# Antibody side chains against a phage tail assembly protein

The surface this antibody Fv covers on its target, a phage tail assembly protein, consists of helical stretches that mix hydrophobic and charged side chains, followed by an acidic C-terminal tail.

Target sequence: MANEVSGAAGATSTSRVFELERPFEYRGARYHSLTAREPKVRDLREFLKNVDRDSIAAMEKVLSNLTEVDEKIIAEMSIPDFAVMKKWFEGFLKPMISDSED

Starting Fv: VH: EVQLVQSGAEVKKPGSSVKVSCKASHGMFSLIILSWVRQAPGQGLEWMGVIVKLKDTTNYAQKFQGRVTITADESTSTAYMELSSLRSEDTAVYYCARNRFPSPDGGINYWGQGTLVTVSS VL: NFMLTQPHSVSESPGKTVTISCTRSSGSIGRRYVQWYQQRPGSAPTTVIYEDNKRSSGVPDRFSGSIDSSSNSASLTISGLKTEDEADYYCQSAGRKPHELVFGGGTKLTVL

Structure prediction before any mutation:
Amino acid sequence: MANEVSGAAGATSTSRVFELERPFEYRGARYHSLTAREPKVRDLREFLKNVDRDSIAAMEKVLSNLTEVDEKIIAEMSIPDFAVMKKWFEGFLKPMISDSED
Amino acid sequence: EVQLVQSGAEVKKPGSSVKVSCKASHGMFSLIILSWVRQAPGQGLEWMGVIVKLKDTTNYAQKFQGRVTITADESTSTAYMELSSLRSEDTAVYYCARNRFPSPDGGINYWGQGTLVTVSS
Amino acid sequence: NFMLTQPHSVSESPGKTVTISCTRSSGSIGRRYVQWYQQRPGSAPTTVIYEDNKRSSGVPDRFSGSIDSSSNSASLTISGLKTEDEADYYCQSAGRKPHELVFGGGTKLTVL
Repeated sequence: MANEVSGAAGATSTSRVFELERPFEYRGARYHSLTAREPKVRDLREFLKNVDRDSIAAMEKVLSNLTEVDEKIIAEMSIPDFAVMKKWFEGFLKPMISDSED
Repeated sequence: EVQLVQSGAEVKKPGSSVKVSCKASHGMFSLIILSWVRQAPGQGLEWMGVIVKLKDTTNYAQKFQGRVTITADESTSTAYMELSSLRSEDTAVYYCARNRFPSPDGGINYWGQGTLVTVSS
Repeated sequence: NFMLTQPHSVSESPGKTVTISCTRSSGSIGRRYVQWYQQRPGSAPTTVIYEDNKRSSGVPDRFSGSIDSSSNSASLTISGLKTEDEADYYCQSAGRKPHELVFGGGTKLTVL
């Protein structure tokens, strides 16, 4: 029996709902969407600590924390749906690149 | 762990161009900040420029402005440095070198093996 | 931009300690991190010290970096010198352009 789950992050003005192009099942729950909170500095630092060693695992972990669903559930996402969330997350890394000035 | 593998040595005539490739493995190419650094025989290290992939920007050393082009192809995880109007003084080993993300003052954490470019008639 | 000045060469006996200086011509050395790179003959550089005083993975603790604000310089200190330490050493700091690298002229270390 599949259950509809949208992640535990809650619906706040800073949360984003990701409607999945390819819903999936994991252990009797069906996932049609995931709701992620915006990352904080701590989330970005944790991701950066791990990304060079295993970039996919680092992304799975940060998305798991932001959506409050298990990494194993994130790992069942389709590649296109994962890529959408990955691109969204990358947008928060861009401001961390400081522009040196003379 | 990140590895940077460069294309092989090249022999070029004055006035021609060279394009050196640098394939990055492991890590996340969309986050790459990659410098090109050259070293003439018996000389020191000289920064040529950088590409910041996430911002889609490049910065070049004044000495090379107008002659150097740095590009990146995310689909192949490969960066390129092209140097035009070659002179004998451009004979050097060319390194790709990954800047530490995201800090502008963290220096280089990974170096490619280098590509010798010899410019002779 | 500024310059980073290193001695052209230094030499010392095995087991002894050597210090390689890196003096900044303008602006404070302490405002930007300093890195140190080791380059053995025929090889690519490797990073030995980053962020002033942190050792890269695998670098022995006999390598250390320091900053001296009063002389506006950075130093690489290698204790217990070994023949394998014979190499060129470059300091580096950030330049004015985003992600620009400014290298010192390099120091040839000879272990006699």

Numbering runs sequentially along each chain, without an antibody scheme. Binder residues carry a VH or VL label, and unlabelled residues belong to the target. All structures and outcomes here are computed predictions, and none has been checked at the bench.

At the start, VH M28 lies against F47, V51, M59, K86 and E90, while VH L54 and VH F101 share L93 and I97. VH K55 and VL R96 pair with the tail's D99 and D102, respectively. Each round is compared with the current lead, initially this starting Fv.

## The rim near D52 and the tip of the tail

Round 1: carrying VH H26Y, the binder is predicted to hold the target about as well as the current lead does. Histidine and tyrosine both only graze D52 from this CDR-H1 position, so the larger ring finds nothing new to rest on. The swap is not kept.

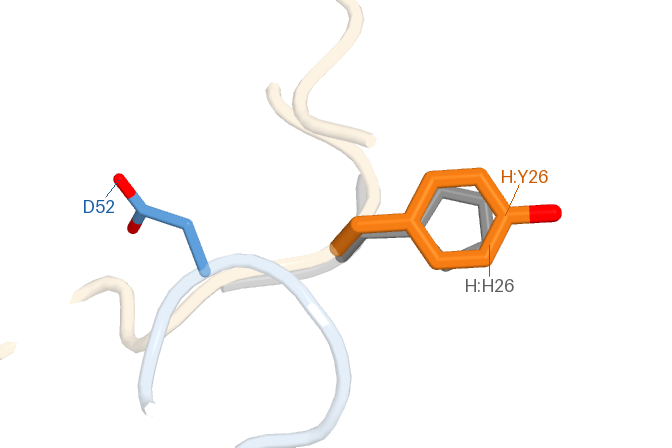
VH H26Y beside target D52, with the old side chain in gray, the new one in orange and the target in blue. Throughout, dashed lines are the polar contacts of just the one model drawn; the description keeps to bonds found in a majority of the models.

Round 2 tries VH G27Y, and the predicted consequence is preserved binding. The glycine's backbone hydrogen bond to S55 gives way to tyrosine contact with D52, plausibly an even trade. The lead keeps its glycine.

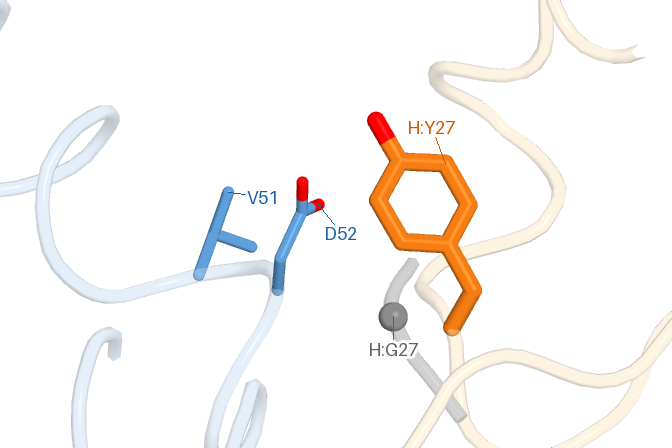
VH G27Y with target V51 and D52.

Round 3: if you make VL R96F in CDR-L3, modelled binding stays put. Arginine lies along D102 and forms a salt bridge with it, whereas phenylalanine merely brushes S100 and E101. That bridge seems to be worth little here, perhaps because water competes for charges at a chain end. The lead is unchanged.

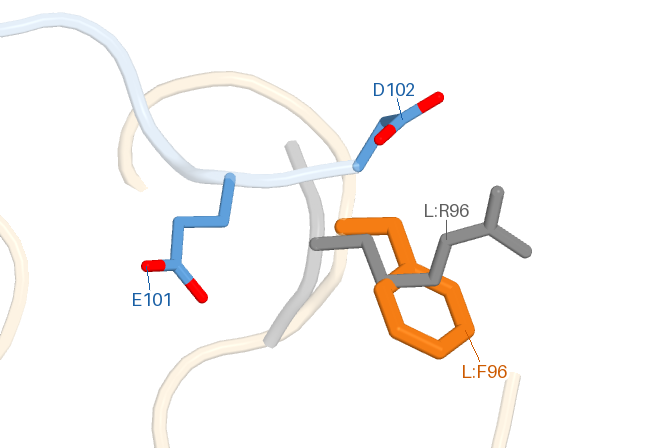
VL R96F with target E101 and D102.

Round 4: VH G27S probably makes no difference to predicted binding. Serine sits at the edge of S55 without the glycine's hydrogen bond. Two quite different replacements have now shed that bond at no clear cost, suggesting it is dispensable. Glycine stays.

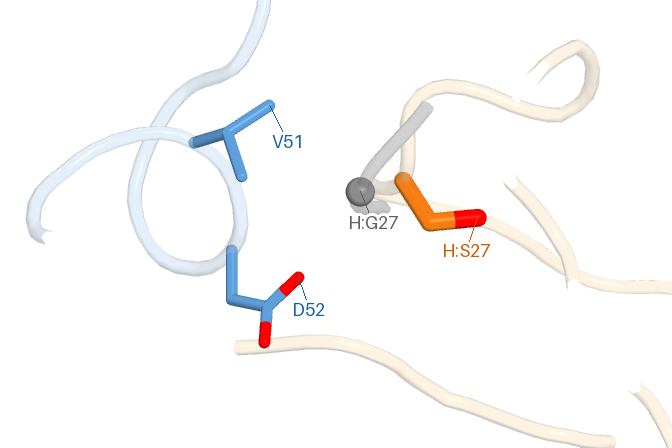
VH G27S near target V51 and D52.

## The helical face and the CDR-L3 flank

Round 5: with VH L54Y in CDR-H2, the predicted interaction is far weaker than the current lead's. Leucine nestles among L93, K94 and I97. The tyrosine variant cannot be placed reliably on the target, so there are no new contacts to interpret. A reasonable guess is that the long, rigid ring does not fit a spot suited to leucine, which is retained.

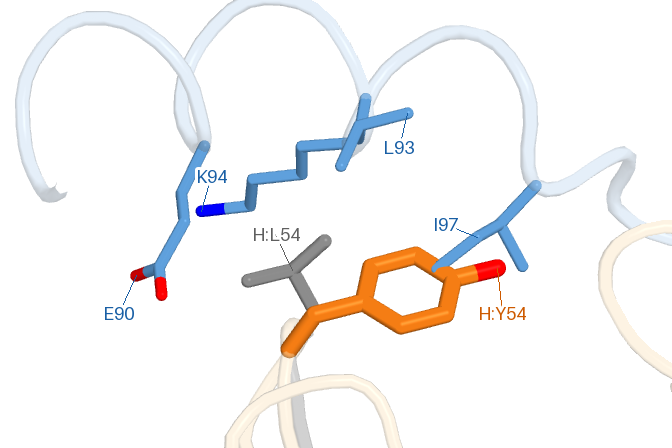
VH L54Y, laid onto the earlier design's pose, with target E90, L93, K94 and I97.

Round 6 brings VL G95S, and the computed result is strengthened binding. Glycine skims S100, and serine makes no consistent target contact at all. Elsewhere, VH P104 gains contact with I97. Serine might shift how the neighbouring loops sit, but the local contacts do not explain the gain. This variant becomes the current lead.

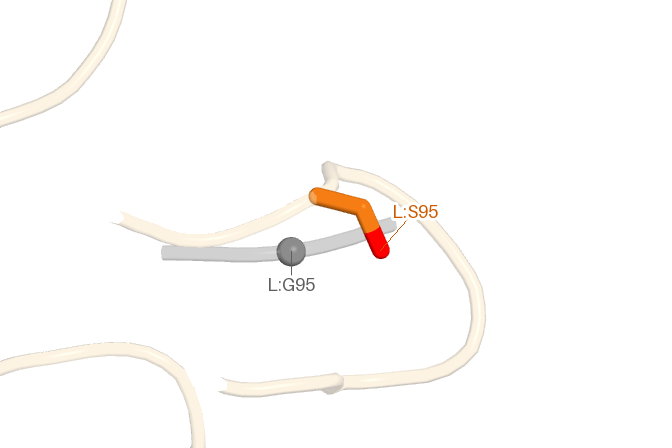
VL G95S, with no target residue close enough to be drawn.

Round 7: make VH M28I, and predicted binding goes up. In the current lead, methionine touches S55, M59 and K86. Isoleucine keeps those partners, adds I56 and forms a backbone hydrogen bond to S55. Its shorter, beta-branched side chain appears to suit the hydrophobic surface at I56 and M59 while letting the backbone approach. The swap is carried forward alongside VL G95S.

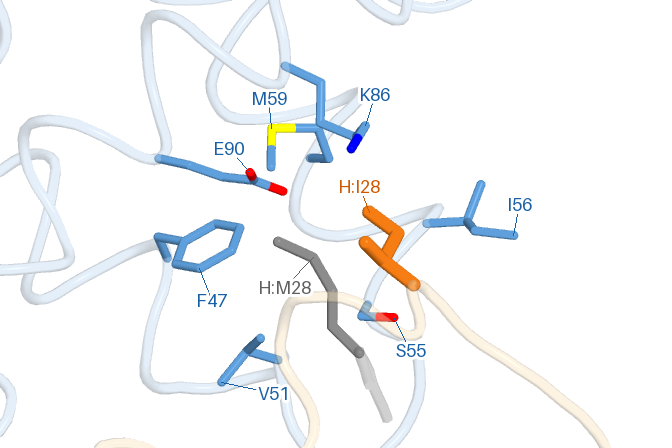
VH M28I among target F47, V51, S55, I56, M59, K86 and E90.

Round 8: VH F101L plus VH P102V, both in CDR-H3, is expected to impair binding severely. Leucine retains the phenylalanine's contacts with L48, V51 and I97 and its backbone hydrogen bond to D52, but no longer reaches L93. Valine keeps L48 while losing the proline's M96 and I97.

VH V52 and VH P104 also let go of I97, and VH N109 loses its hydrogen bond to D52. New contacts with K86, K94 and D99 do not compensate. Thinner coverage of the hydrophobic face is the likely cause, though neither swap can be blamed alone. Both are dropped.

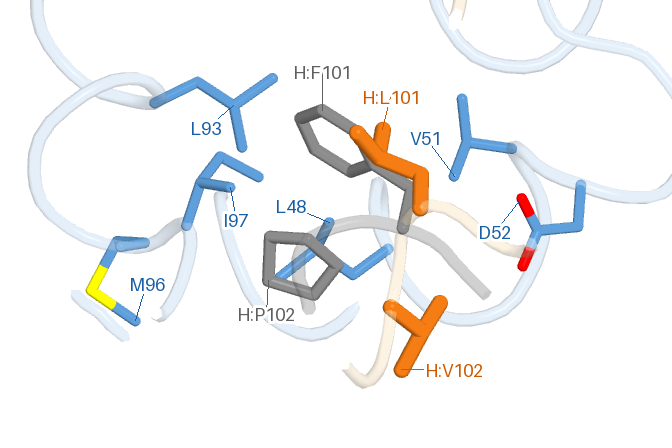
VH F101L and VH P102V with target L48, V51, D52, L93, M96 and I97.

Round 9 combines VH S30K with VH D105H, and the predicted consequence is greatly weakened binding. Lysine turns the serine's hydrogen bond to E90 into a salt bridge, while histidine loses the aspartate's faint contact with S98. Meanwhile VH I28 shifts toward F47 and V51, giving up I56, M59 and its bond to S55. That rearrangement may cost more than the bridge earns, but either swap could be responsible. Neither is kept.

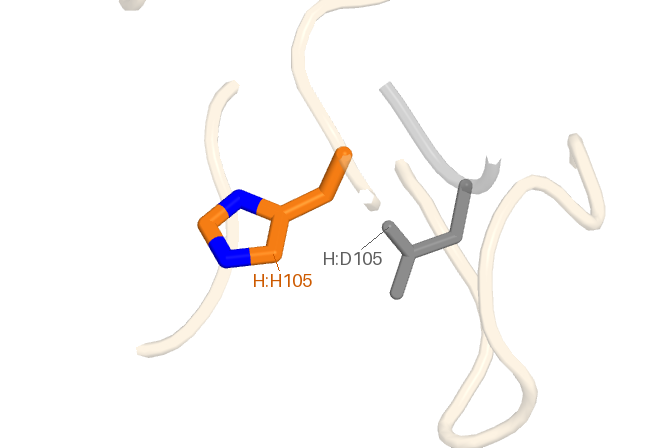
VH D105H, with the old binder laid onto the new pose and no target residue near enough to be drawn.

## CDR-H3 between the acidic tail and D52

Round 10: carrying VH I32L and VH P104R, the binder matches the current lead in predicted strength. Neither residue at VH position 32 engages the target consistently. Arginine exchanges the proline's contact with I97 for contact with S98 and a salt bridge to D102, which VL R32 now pairs with too. VH P102 slips off I97, so gains at the tail may be offset by lost hydrophobic contact. The lead stands.

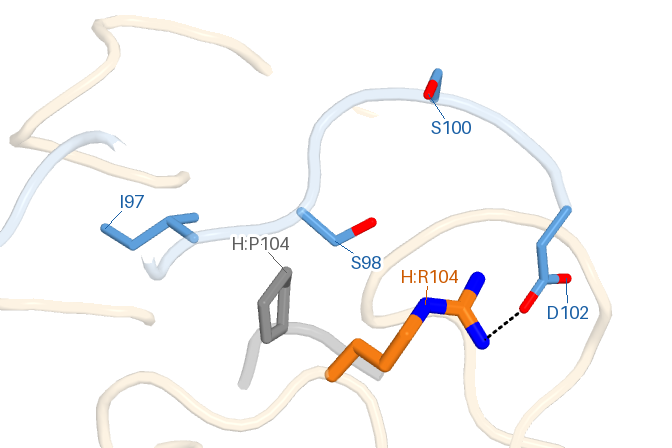
VH P104R with target I97, S98, S100 and D102.

Round 11 takes VH P104R alone, and the computed result is preserved binding. Arginine hydrogen-bonds to S98 and the backbone of S100, and again joins VL R32 at D102. The I97 contacts from VH positions 102 and 104 again disappear. Positive charge suits this acidic tail, but the exchange looks even in this background, and VH I32L apparently contributed little. The lead does not change.

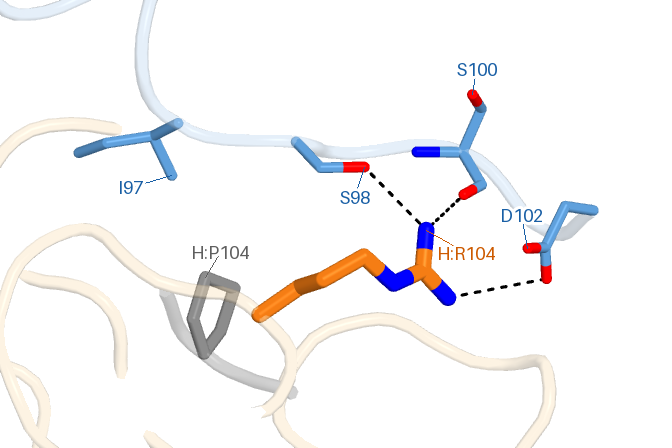
VH P104R as a single swap, with target I97, S98, S100 and D102.

Round 12: if you make VH N99E and VH N109R together, predicted binding drops sharply. Glutamate, like the asparagine it replaces, only fringes D52, but it brings a like charge near that acid. Arginine still touches D52, yet loses the hydrogen bond made by VH N109 and forms no salt bridge. VH Y110 also leaves D52, and VH P104 leaves I97. Repulsion, the missing bond or both could account for the drop, and the pair is discarded.

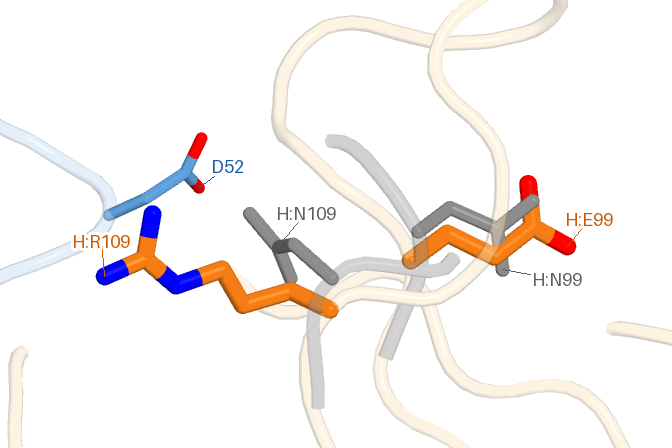
VH N109R and VH N99E around target D52.

Round 13: VH P104R together with the reversion VL S95G is predicted to improve binding. Arginine again leaves I97 for the S100 backbone and D102, with VL R32 joining in. Unlike serine, the restored glycine comes just within reach of D102, and its neighbour VL R96 gains a backbone-to-backbone hydrogen bond with that residue.

Only the glycine separates this variant from round 11, yet serine was preferred in round 6. The better residue at VL position 95 therefore seems to depend on context: glycine may let CDR-L3 meet the tail once VH R104 holds it. Both swaps enter the current lead.

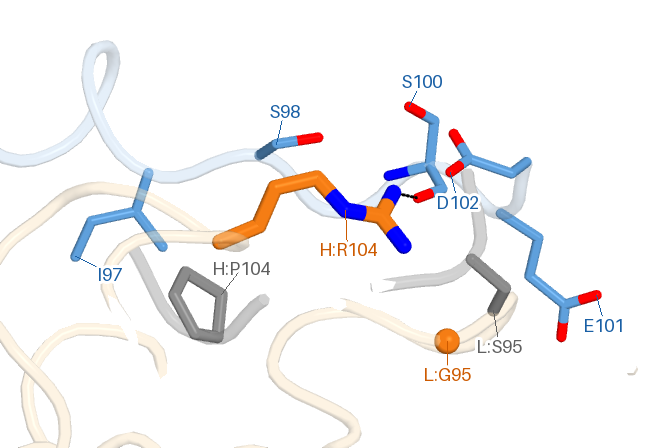
VH P104R and VL S95G with target I97, S98, S100, E101 and D102.

## The M59 patch and the acids D99 and D52

Round 14: with VH I28M, the modelled interaction is weaker than the current lead's. Methionine keeps M59 and K86 and reaches F47, V51 and E90, but abandons S55 and I56. The backbone bond to S55 passes to VH G27, VH L31 and VH L54 lose E90, and VH F101 loses V51. This agrees with round 7 and suggests that isoleucine also helps seat the surrounding loops. It stays.

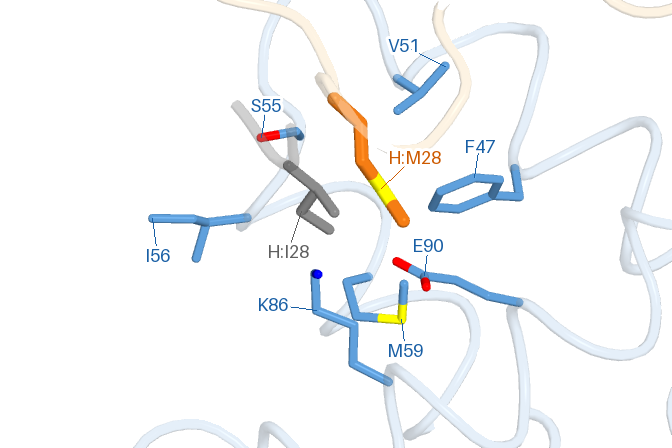
VH I28M among target F47, V51, S55, I56, M59, K86 and E90.

Round 15 pairs VH R100L with VL P98R, and the expected consequence is much weaker binding. Leucine loses the arginine's marginal contact with D52 and removes a positive charge near it. In VL, the proline rests against D99 and S100, whereas arginine keeps D99 and forms a salt bridge there. As in round 9, VH I28 moves from I56 and M59 toward F47 and V51 and loses its S55 bond. That shift may matter, but the swaps' effects cannot be separated. Neither goes forward.

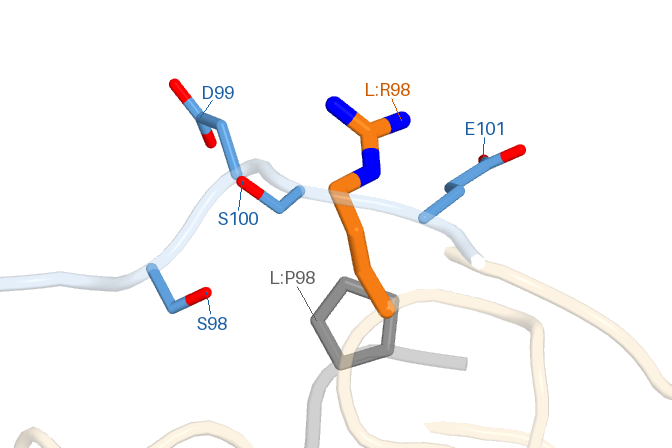
VL P98R with target S98, D99, S100 and E101.

Round 16: make VH R98K, and predicted binding holds level. In the current lead, arginine only skirts V51 and D52. Lysine forms a salt bridge with D52 while VH Y110 loses contact with it, so the changes may cancel. Arginine is retained.

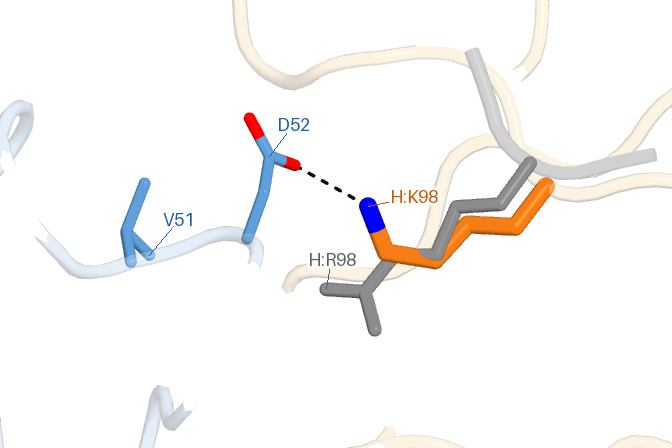
VH R98K with target V51 and D52.

## The whole interface

The best design is the lead from round 13, predicted to bind far better than the starting Fv and modelled with a confident interface. It differs from the start by VH M28I and VH P104R, with VL position 95 back at glycine.

Its sequence: VH: EVQLVQSGAEVKKPGSSVKVSCKASHGIFSLIILSWVRQAPGQGLEWMGVIVKLKDTTNYAQKFQGRVTITADESTSTAYMELSSLRSEDTAVYYCARNRFPSRDGGINYWGQGTLVTVSS VL: NFMLTQPHSVSESPGKTVTISCTRSSGSIGRRYVQWYQQRPGSAPTTVIYEDNKRSSGVPDRFSGSIDSSSNSASLTISGLKTEDEADYYCQSAGRKPHELVFGGGTKLTVL

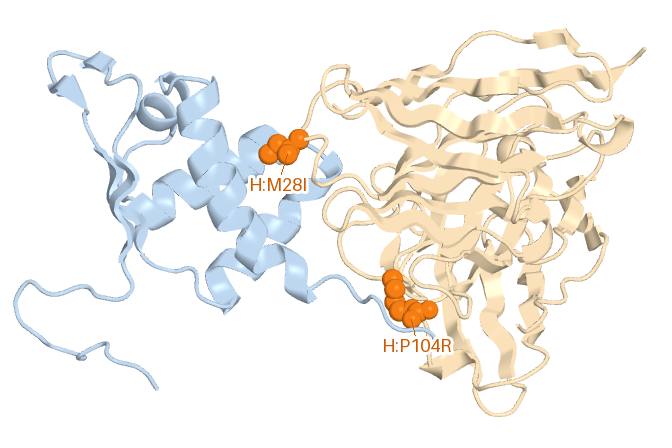
The final complex, with the target in pale blue, the binder in pale orange and the side chains changed by VH M28I and VH P104R as orange spheres.

On the helices, the predictions favor closely fitted hydrophobic side chains: isoleucine at VH 28 against I56 and M59, leucine at VH 54 against L93 and I97, and the VH F101 and VH P102 pair across L48, L93 and M96. They also favor keeping the small polar partners, VH S30 for E90 and VH N109 for D52, although these were only changed in double swaps.

At the tail, they favor positive charge with room for backbone contact. VH K55 meets D99, VL R96 meets E101, and VH R104 and VL R32 meet D102, with VH R104 coming out ahead only alongside VL G95. VH positions 26, 27, 32 and 98 tolerate the replacements tried, as does VL 96 in the starting background.

The predictions argue against tyrosine at VH 54, against trimming the hydrophobic contacts of CDR-H3, and against combinations that pull VH I28 off its patch. A new salt bridge is not enough to expect tighter binding, especially when it comes at the expense of the fit along the helices.